Biochemist: Which surface of the target does the binder cover?

Structural biologist: A largely helical face, with both hydrophobic and acidic patches, on an RNA polymerase sigma-70 region 2 domain-containing protein from Sphingobacteriia. The binder is a nanobody. Every structure and binding effect here comes from prediction, with nothing measured.

Biochemist: The target sequence is: MKEFEKYTDGEVIQKVVKGETKLFEIIIRRYNPFLYKIGRSYNYKHEDTQDLMQDTFIDVFIGLPKFENRSTLKTWIIKIMLNNCYKMQQKWSAKV

The starting nanobody is: EVQLQASGGGFVQPGGSLRLSCAASGATSSRGRQGWFRQAPGKEREFVSAIAGPIGGAHYYADSVKGRFTISRDNSKNTVYLQMNSLRAEDTATYYCAWAERGGFLLFFDYWGQGTQVTVSS

Here is the predicted structure of the unmutated complex.
């Protein structure tokens, strides 16, 4: 638990990009609560919220080498989660 | 416990094609995710492709394989396929399939297969 407080987001990004991919778990633990609140604010069920969060972290992991620090990591992750929630909402609404 | 069986590797000339299969068995859930990683000798294991859980449905690819590789799933057989086209020498590696049980708050990929060798050489 204290291990997560030791590293900045920037330090974790550098290590993950260099191949220490298990350290990505730090980003997951750090941002899980924020993403969960977002999914629930869209009225997705617990299980669907968890699926969207995992998809979001896959998107983040794949995009991490190209993250340019134009925003904070938090802001970037939240934007991806919001986009994923919006896409699912449109997909759901299209089913009559 | 999830068990993974990867197959379909082999020797192929540059420009050729191979289709890898990864069958999952055991205590799998309908919300689990499967992916492919590869490791060349002397290099770190790298991400290749993944398919999202049933609600997301998205297909993910590393930039190095995008446009050449296609991931697909047959849910009736609990099997994921990686169609590899336009193969290059740098695609030579052991290919591992991996399973992420629905990713509660802690898990990225929990289970790994033994791997199948892909060799691209003239």
């Amino acid at each position: 638990m204290k291990e997560f407080e030791k590293y900045t987001d920037g330090e974790v990004i550098q290590k993950v990009v260099k191949g220490e991919t298990k350290l990505f778990e730090i980003i997951i633990r750090r941002y899980n609560p924020f993403l969960y609140k977002i999914g629930r604010s869209y009225n997705y069920k617990h299980e669907d919220t968890q699926d969207l969060m995992q998809d979001t972290f896959i998107d983040v992991f794949i995009g991490l080498p190209k993250f340019e620090n134009r925003s904070t990591l938090k802001t970037w992750i939240i934007k991806i989660m919001l986009n994923n929630c919006y896409k699912m909402q449109q997909k759901w609404s299209a089913k009559v | 416990e999830v068990q993974l069986q990867a197959s379909g590797g082999g020797f192929v000339q540059p420009g050729g094609s191979l289709r890898l299969s990864c069958a999952a068995s055991g205590a799998t859930s309908s919300r689990g995710r499967q992916g492919w990683f590869r490791q060349a000798p002397g290099k770190e294991r790298e991400f290749v492709s993944a398919i999202a859980g049933p609600i997301g449905g998205a297909h993910y690819y590393a930039d190095s394989v995008k446009g050449r590789f296609t991931i697909s799933r047959d849910n009736s057989k609990n099997t994921v396929y990686l169609q590899m086209n336009s193969l290059r020498a740098e695609d030579t590696a052991t290919y591992y399939c991996a399973w992420a049980e629905r990713g509660g708050f802690l898990l990225f990929f929990d289970y790994w297969g033994q791997g199948t060798q892909v060799t691209v050489s003239s």

Numbering runs sequentially along each chain, and all changes are in the nanobody. What does Ile55Thr do in CDR2?

Structural biologist: Ile55 rests against target Met88. The variant ranks worse and has no reliable binding pose. Threonine is smaller and more polar, so it probably suits methionine less well.

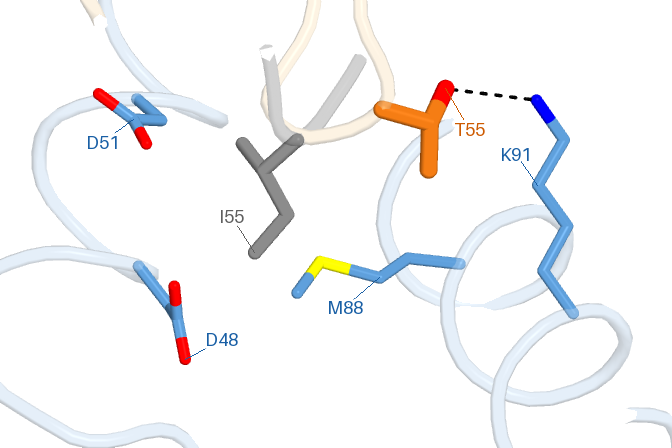
Ile55Thr near target Asp48, Asp51, Met88 and Lys91, with the old side chain gray, the new one orange and target residues blue. Throughout, dashed lines are the polar contacts of just the one model drawn; the discussion ignores those that don't recur across predictions.

Biochemist: What about Ala52Ile with Ile55Ala?

Structural biologist: Ala52 grazes target Asp55, while Ile55 has that Met88 contact. The calculation disfavors the pair and finds no convincing pose. Lost hydrophobic packing at 55 would fit the threonine result, but Ile52 could also be responsible.

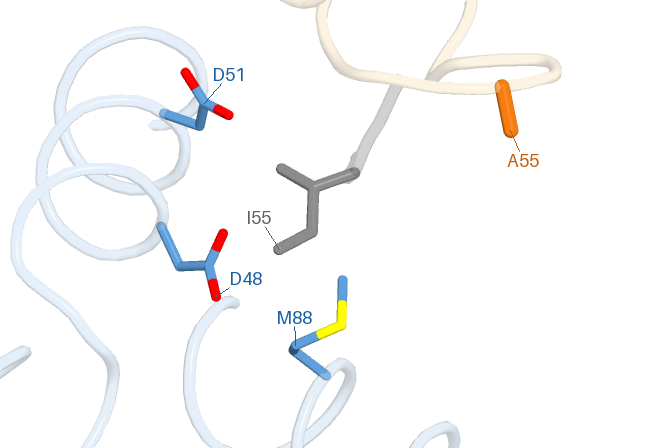
Ile55Ala overlaid on the earlier pose, with target Asp48, Asp51 and Met88.

Biochemist: And Glu101Pro with Gly104Ser in CDR3?

Structural biologist: Glu101 only brushes target Gln54, and Gly104 has no stable partner. This variant ranks far better and becomes the parent sequence. Pro101's backbone hydrogen-bonds to Gln54, which Ser104 just reaches. Proline may stiffen the loop while removing a negative charge near an acidic surface, though neither change is isolated.

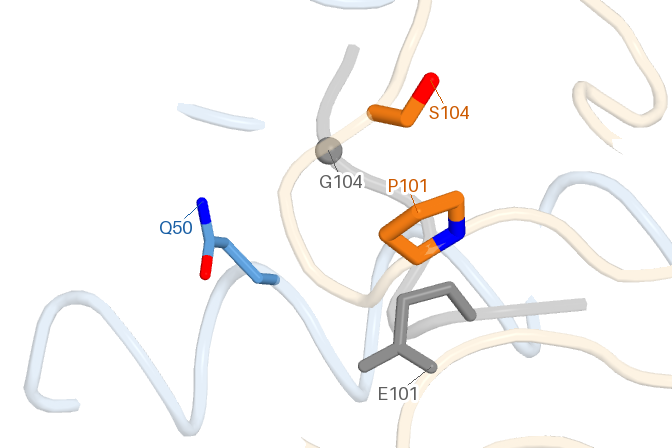
Glu101Pro and Gly104Ser with target Gln50.

Biochemist: How does Arg102Lys fare?

Structural biologist: Arg102 forms a salt bridge with target Asp51, packs against Glu47, and hydrogen-bonds to Gln54 and the Glu47 backbone. Computed binding goes down sharply, leaving no dependable pose. Charge alone seems insufficient: arginine's guanidinium can span several partners in a way lysine cannot.

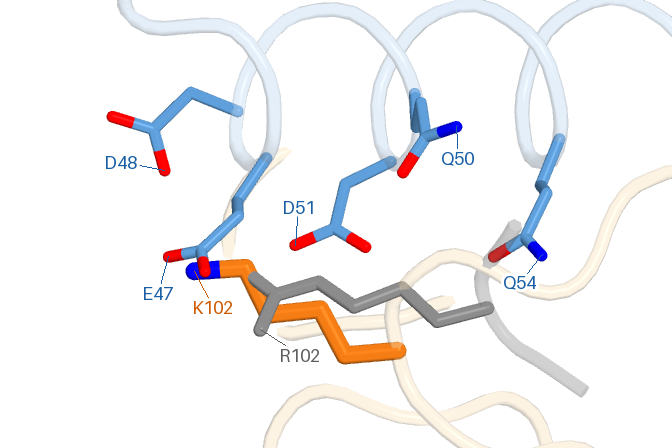
Arg102Lys with target Glu47, Asp48, Gln50, Asp51 and Gln54.

Biochemist: What happens with Phe105Asn?

Structural biologist: Phe105 sits among target Ile28, Asn32, Gln50, Met53, Gln54 and Phe57. The predicted effect is strongly negative, and the binder's placement becomes uncertain. A small polar amide presumably cannot fill the ring's pocket.

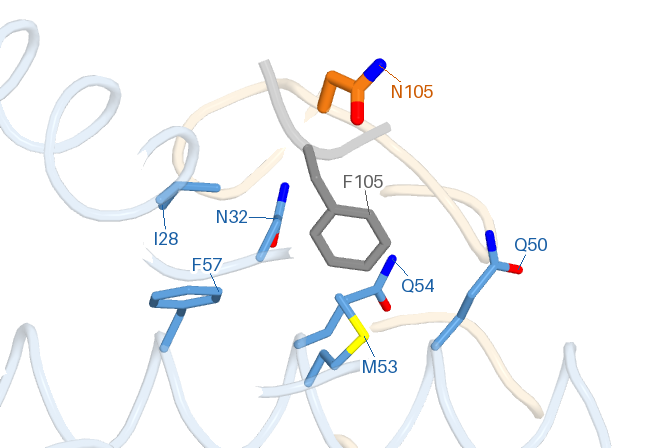
Phe105Asn with target Ile28, Asn32, Gln50, Met53, Gln54 and Phe57.

Biochemist: Suppose Arg33Thr is combined with Ser104Gly?

Structural biologist: Arg33, in CDR1, hydrogen-bonds to target Gln54 and packs against it and Ile58; Ser104 skims Gln54. The combination ranks worse. Thr33 keeps only Ile58, and Gly104 has no lasting contact. Weaker engagement of Gln54 may matter, but the two effects cannot be separated.

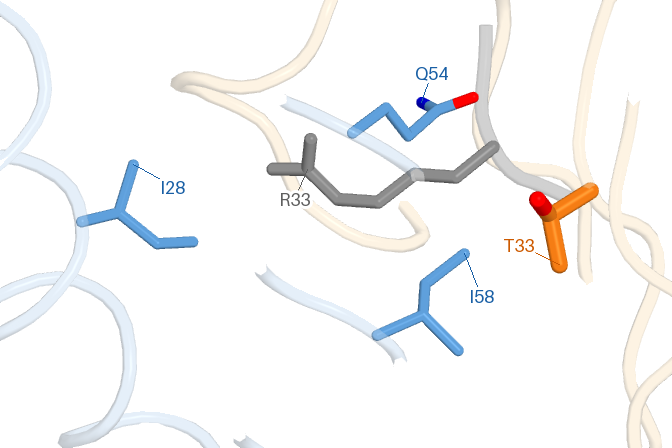
Arg33Thr with target Ile28, Gln54 and Ile58.

Biochemist: What does Ala52His do?

Structural biologist: Ala52 now lies against target Gln54. The change is predicted to diminish binding. Histidine adds hydrogen bonds to target Gln54 and Asp55, yet binder residues Arg33, Ala50 and Gly53 each lose a contact. Its bulk may displace its neighbors.

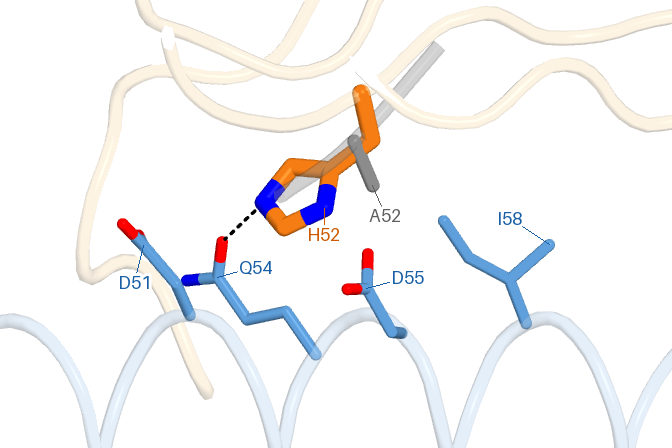
Ala52His with target Asp51, Gln54, Asp55 and Ile58.

Biochemist: And Phe108Gly, in CDR3?

Structural biologist: Phe108 covers target Phe24, Ile28, Ile58 and Phe61. The variant ranks far worse, with no trustworthy pose. Glycine probably leaves that hydrophobic patch bare and loosens the loop.

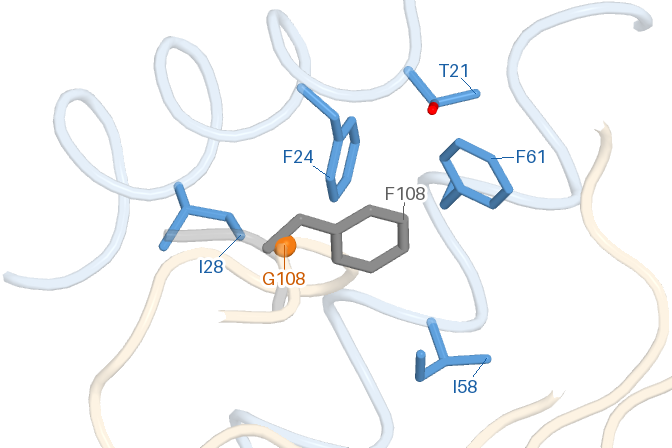
Phe108Gly overlaid on the earlier pose, with target Thr21, Phe24, Ile28, Ile58 and Phe61.

Biochemist: How about Gly53Lys in CDR2?

Structural biologist: Gly53 makes a backbone hydrogen bond to target Asp55. The calculation strongly disfavors lysine. It does form a salt bridge with Asp55, but binder Ala50 and Pro54 lose packing, and Arg102 loses its bond to target Gln54. The loop may need glycine's compactness or backbone freedom.

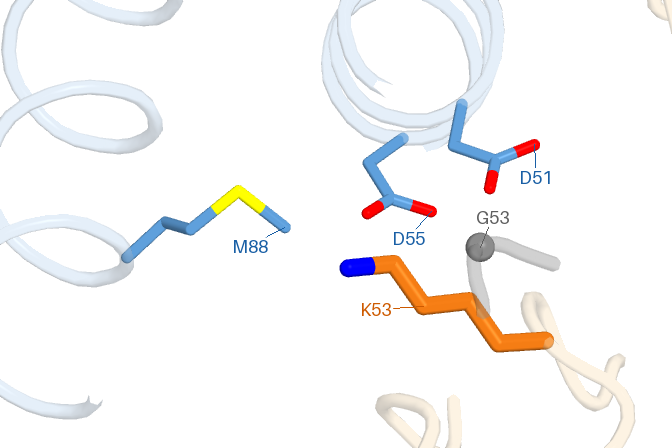
Gly53Lys with target Asp51, Asp55 and Met88.

Biochemist: What is the result of Ser104Asn?

Structural biologist: Ser104 has just its glancing contact with target Gln54. Computed binding goes down. Asparagine makes the same marginal contact, while binder Arg33 loses its Gln54 hydrogen bond and Phe105 leaves target Ile28. The larger side chain may nudge the loop.

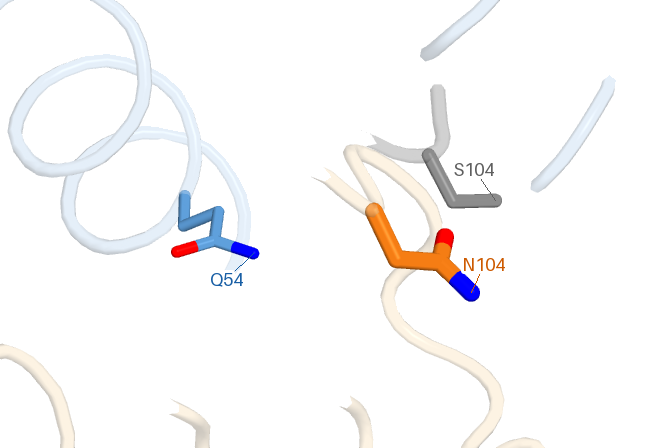
Ser104Asn with target Gln54.

Biochemist: And Leu106Ile?

Structural biologist: Leu106 hydrogen-bonds through its backbone to target Arg29. The predicted effect is large and negative, and no credible pose emerges. That contact alone doesn't explain it, although isoleucine's branching next to the backbone could distort the loop.

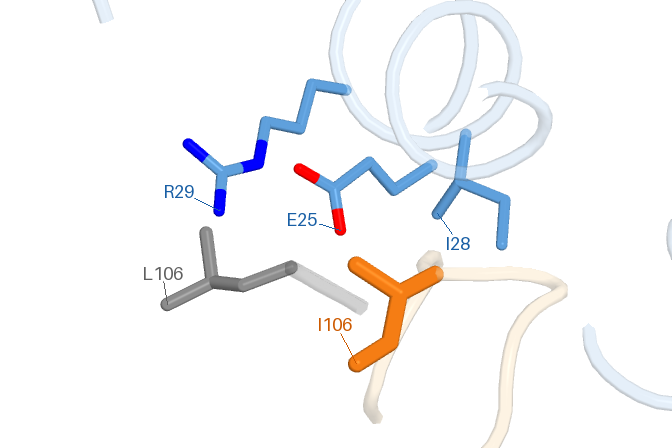
Leu106Ile overlaid on the earlier pose, with target Glu25, Ile28 and Arg29.

Biochemist: What does Ala58Arg do in CDR2?

Structural biologist: Ala58 hardly reaches target Asp55. Arginine is predicted to boost binding, so the parent sequence takes it on. It forms salt bridges with target Asp55 and Asp59 and a hydrogen bond to Asn84. A long, positive side chain appears to suit this acidic edge, despite some lost contacts nearby.

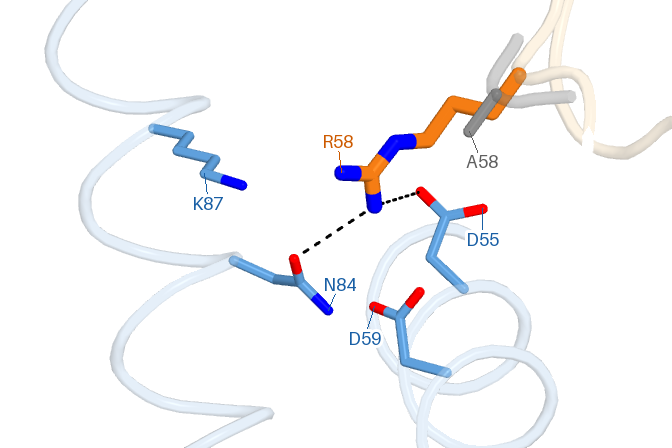
Ala58Arg with target Asp55, Asp59, Asn84 and Lys87.

Biochemist: How does Phe108Leu compare?

Structural biologist: Phe108 still contacts target Phe24, Ile28, Ile58 and Phe61. Leucine ranks worse. It trades Ile28 for Phe57, and binder Phe105 loses target Met53. Since the penalty is milder than glycine's, hydrophobic bulk probably helps, with the aromatic ring fitting best of the three.

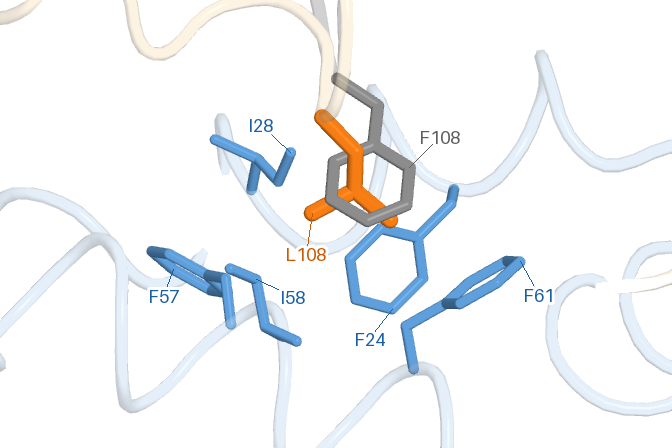
Phe108Leu with target Phe24, Ile28, Phe57, Ile58 and Phe61.

Biochemist: What about Ala100Val with Arg102Asn?

Structural biologist: Ala100 brushes target Gln54, while Arg102 holds Glu47 and Asp51. Together the changes are predicted to diminish binding greatly. Val100 stays marginal, and Asn102 only grazes target Glu47, Gln50 and Asp51. Given the lysine result, losing arginine is the likelier cause, though valine may contribute.

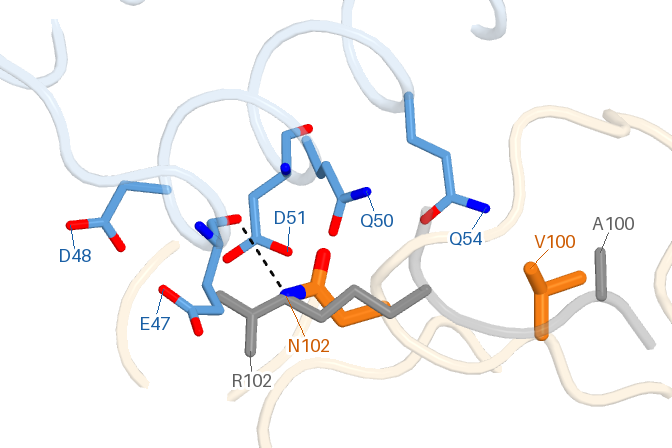
Ala100Val and Arg102Asn with target Glu47, Asp48, Gln50, Asp51 and Gln54.

Biochemist: And Gly32Arg with Gly53Asn?

Structural biologist: Both glycines, in CDR1 and CDR2, lightly touch target Gln54. This variant ranks far worse. Arg32 finds no stable partner, Asn53 scarcely meets target Asp51, and binder Arg31 and Arg33 lose backbone bonds to Gln54. Either replacement could reshape its loop; position 53 has already responded poorly to lysine.

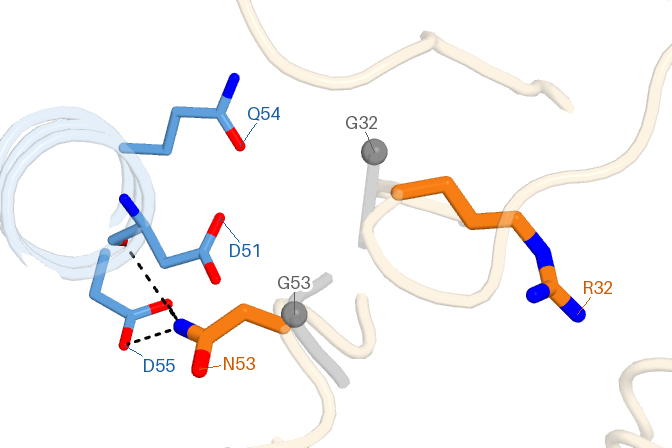
Gly32Arg and Gly53Asn with target Asp51, Gln54 and Asp55.

Biochemist: What happens with Phe109Ser in CDR3?

Structural biologist: Phe109 makes no consistent contact with the target. The calculation disfavors the change. Serine makes none either, but the pose shifts and binder Phe105 loses its packing against target Asn32. The ring may support CDR3 from within the nanobody.

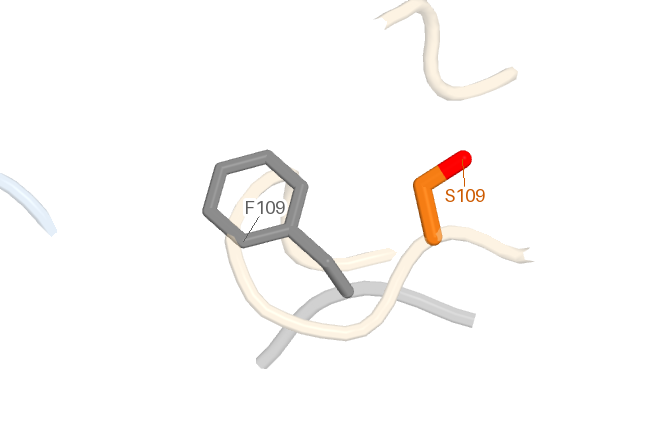
Phe109Ser, with no target residue close enough to draw.

Biochemist: And Gly56Leu in CDR2?

Structural biologist: Gly56 has no regular target partner. Computed binding goes up, and the change joins the parent sequence. Leucine packs against target Leu52, Asp55, Asn84 and Met88, and binder Ile55 gains Asp48, Asp51 and Leu52. Filling this partly hydrophobic site apparently outweighs Arg58's lost salt bridge to target Asp55.

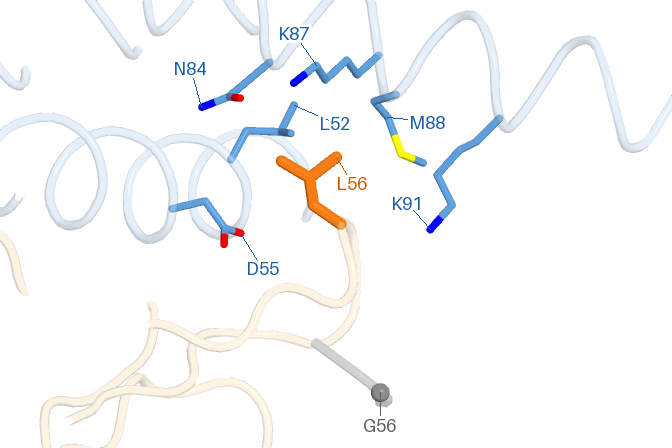
Gly56Leu with target Leu52, Asp55, Asn84, Lys87, Met88 and Lys91, the old binder overlaid on the new pose.

Biochemist: Which design is best overall?

Structural biologist: That one, carrying Gly56Leu, Ala58Arg, Glu101Pro and Gly104Ser. It ranks far better than the start and has a confidently predicted interface.

Its sequence is: EVQLQASGGGFVQPGGSLRLSCAASGATSSRGRQGWFRQAPGKEREFVSAIAGPILGRHYYADSVKGRFTISRDNSKNTVYLQMNSLRAEDTATYYCAWAPRGSFLLFFDYWGQGTQVTVSS

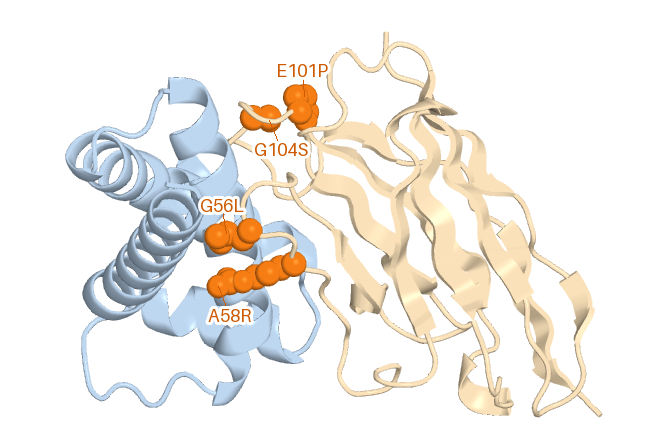
The final complex, with the target pale blue, the binder pale orange and side chains that differ from the start as orange spheres.

Biochemist: So what does this target want from a binder?

Structural biologist: The predictions favor aromatic rings at binder positions 105 and 108, covering the target surface around Phe24, Ile28, Met53, Phe57 and Phe61. Framework Phe47 and Tyr60 extend that cover to target Ile62. At target Leu52 and Met88, they favor aliphatic side chains, supplied by binder Ile55 and Leu56.

For the acidic residues, they favor well-placed arginines: binder Arg102 at target Glu47 and Asp51, and Arg58 at target Asp59. Binder Arg31 also pairs with Asp51, though its contribution is untested. Pro101 and Ser104 are favored as a pair, and Leu106 and Phe109 seem to maintain the shape of CDR3.

The calculations argue against shrinking the hydrophobic anchors, adding bulk at binder positions 52, 53 or 104, and assuming that lysine can stand in for Arg102 or isoleucine for Leu106. A new salt bridge or hydrogen bond can still leave predicted binding weaker when neighboring contacts are lost.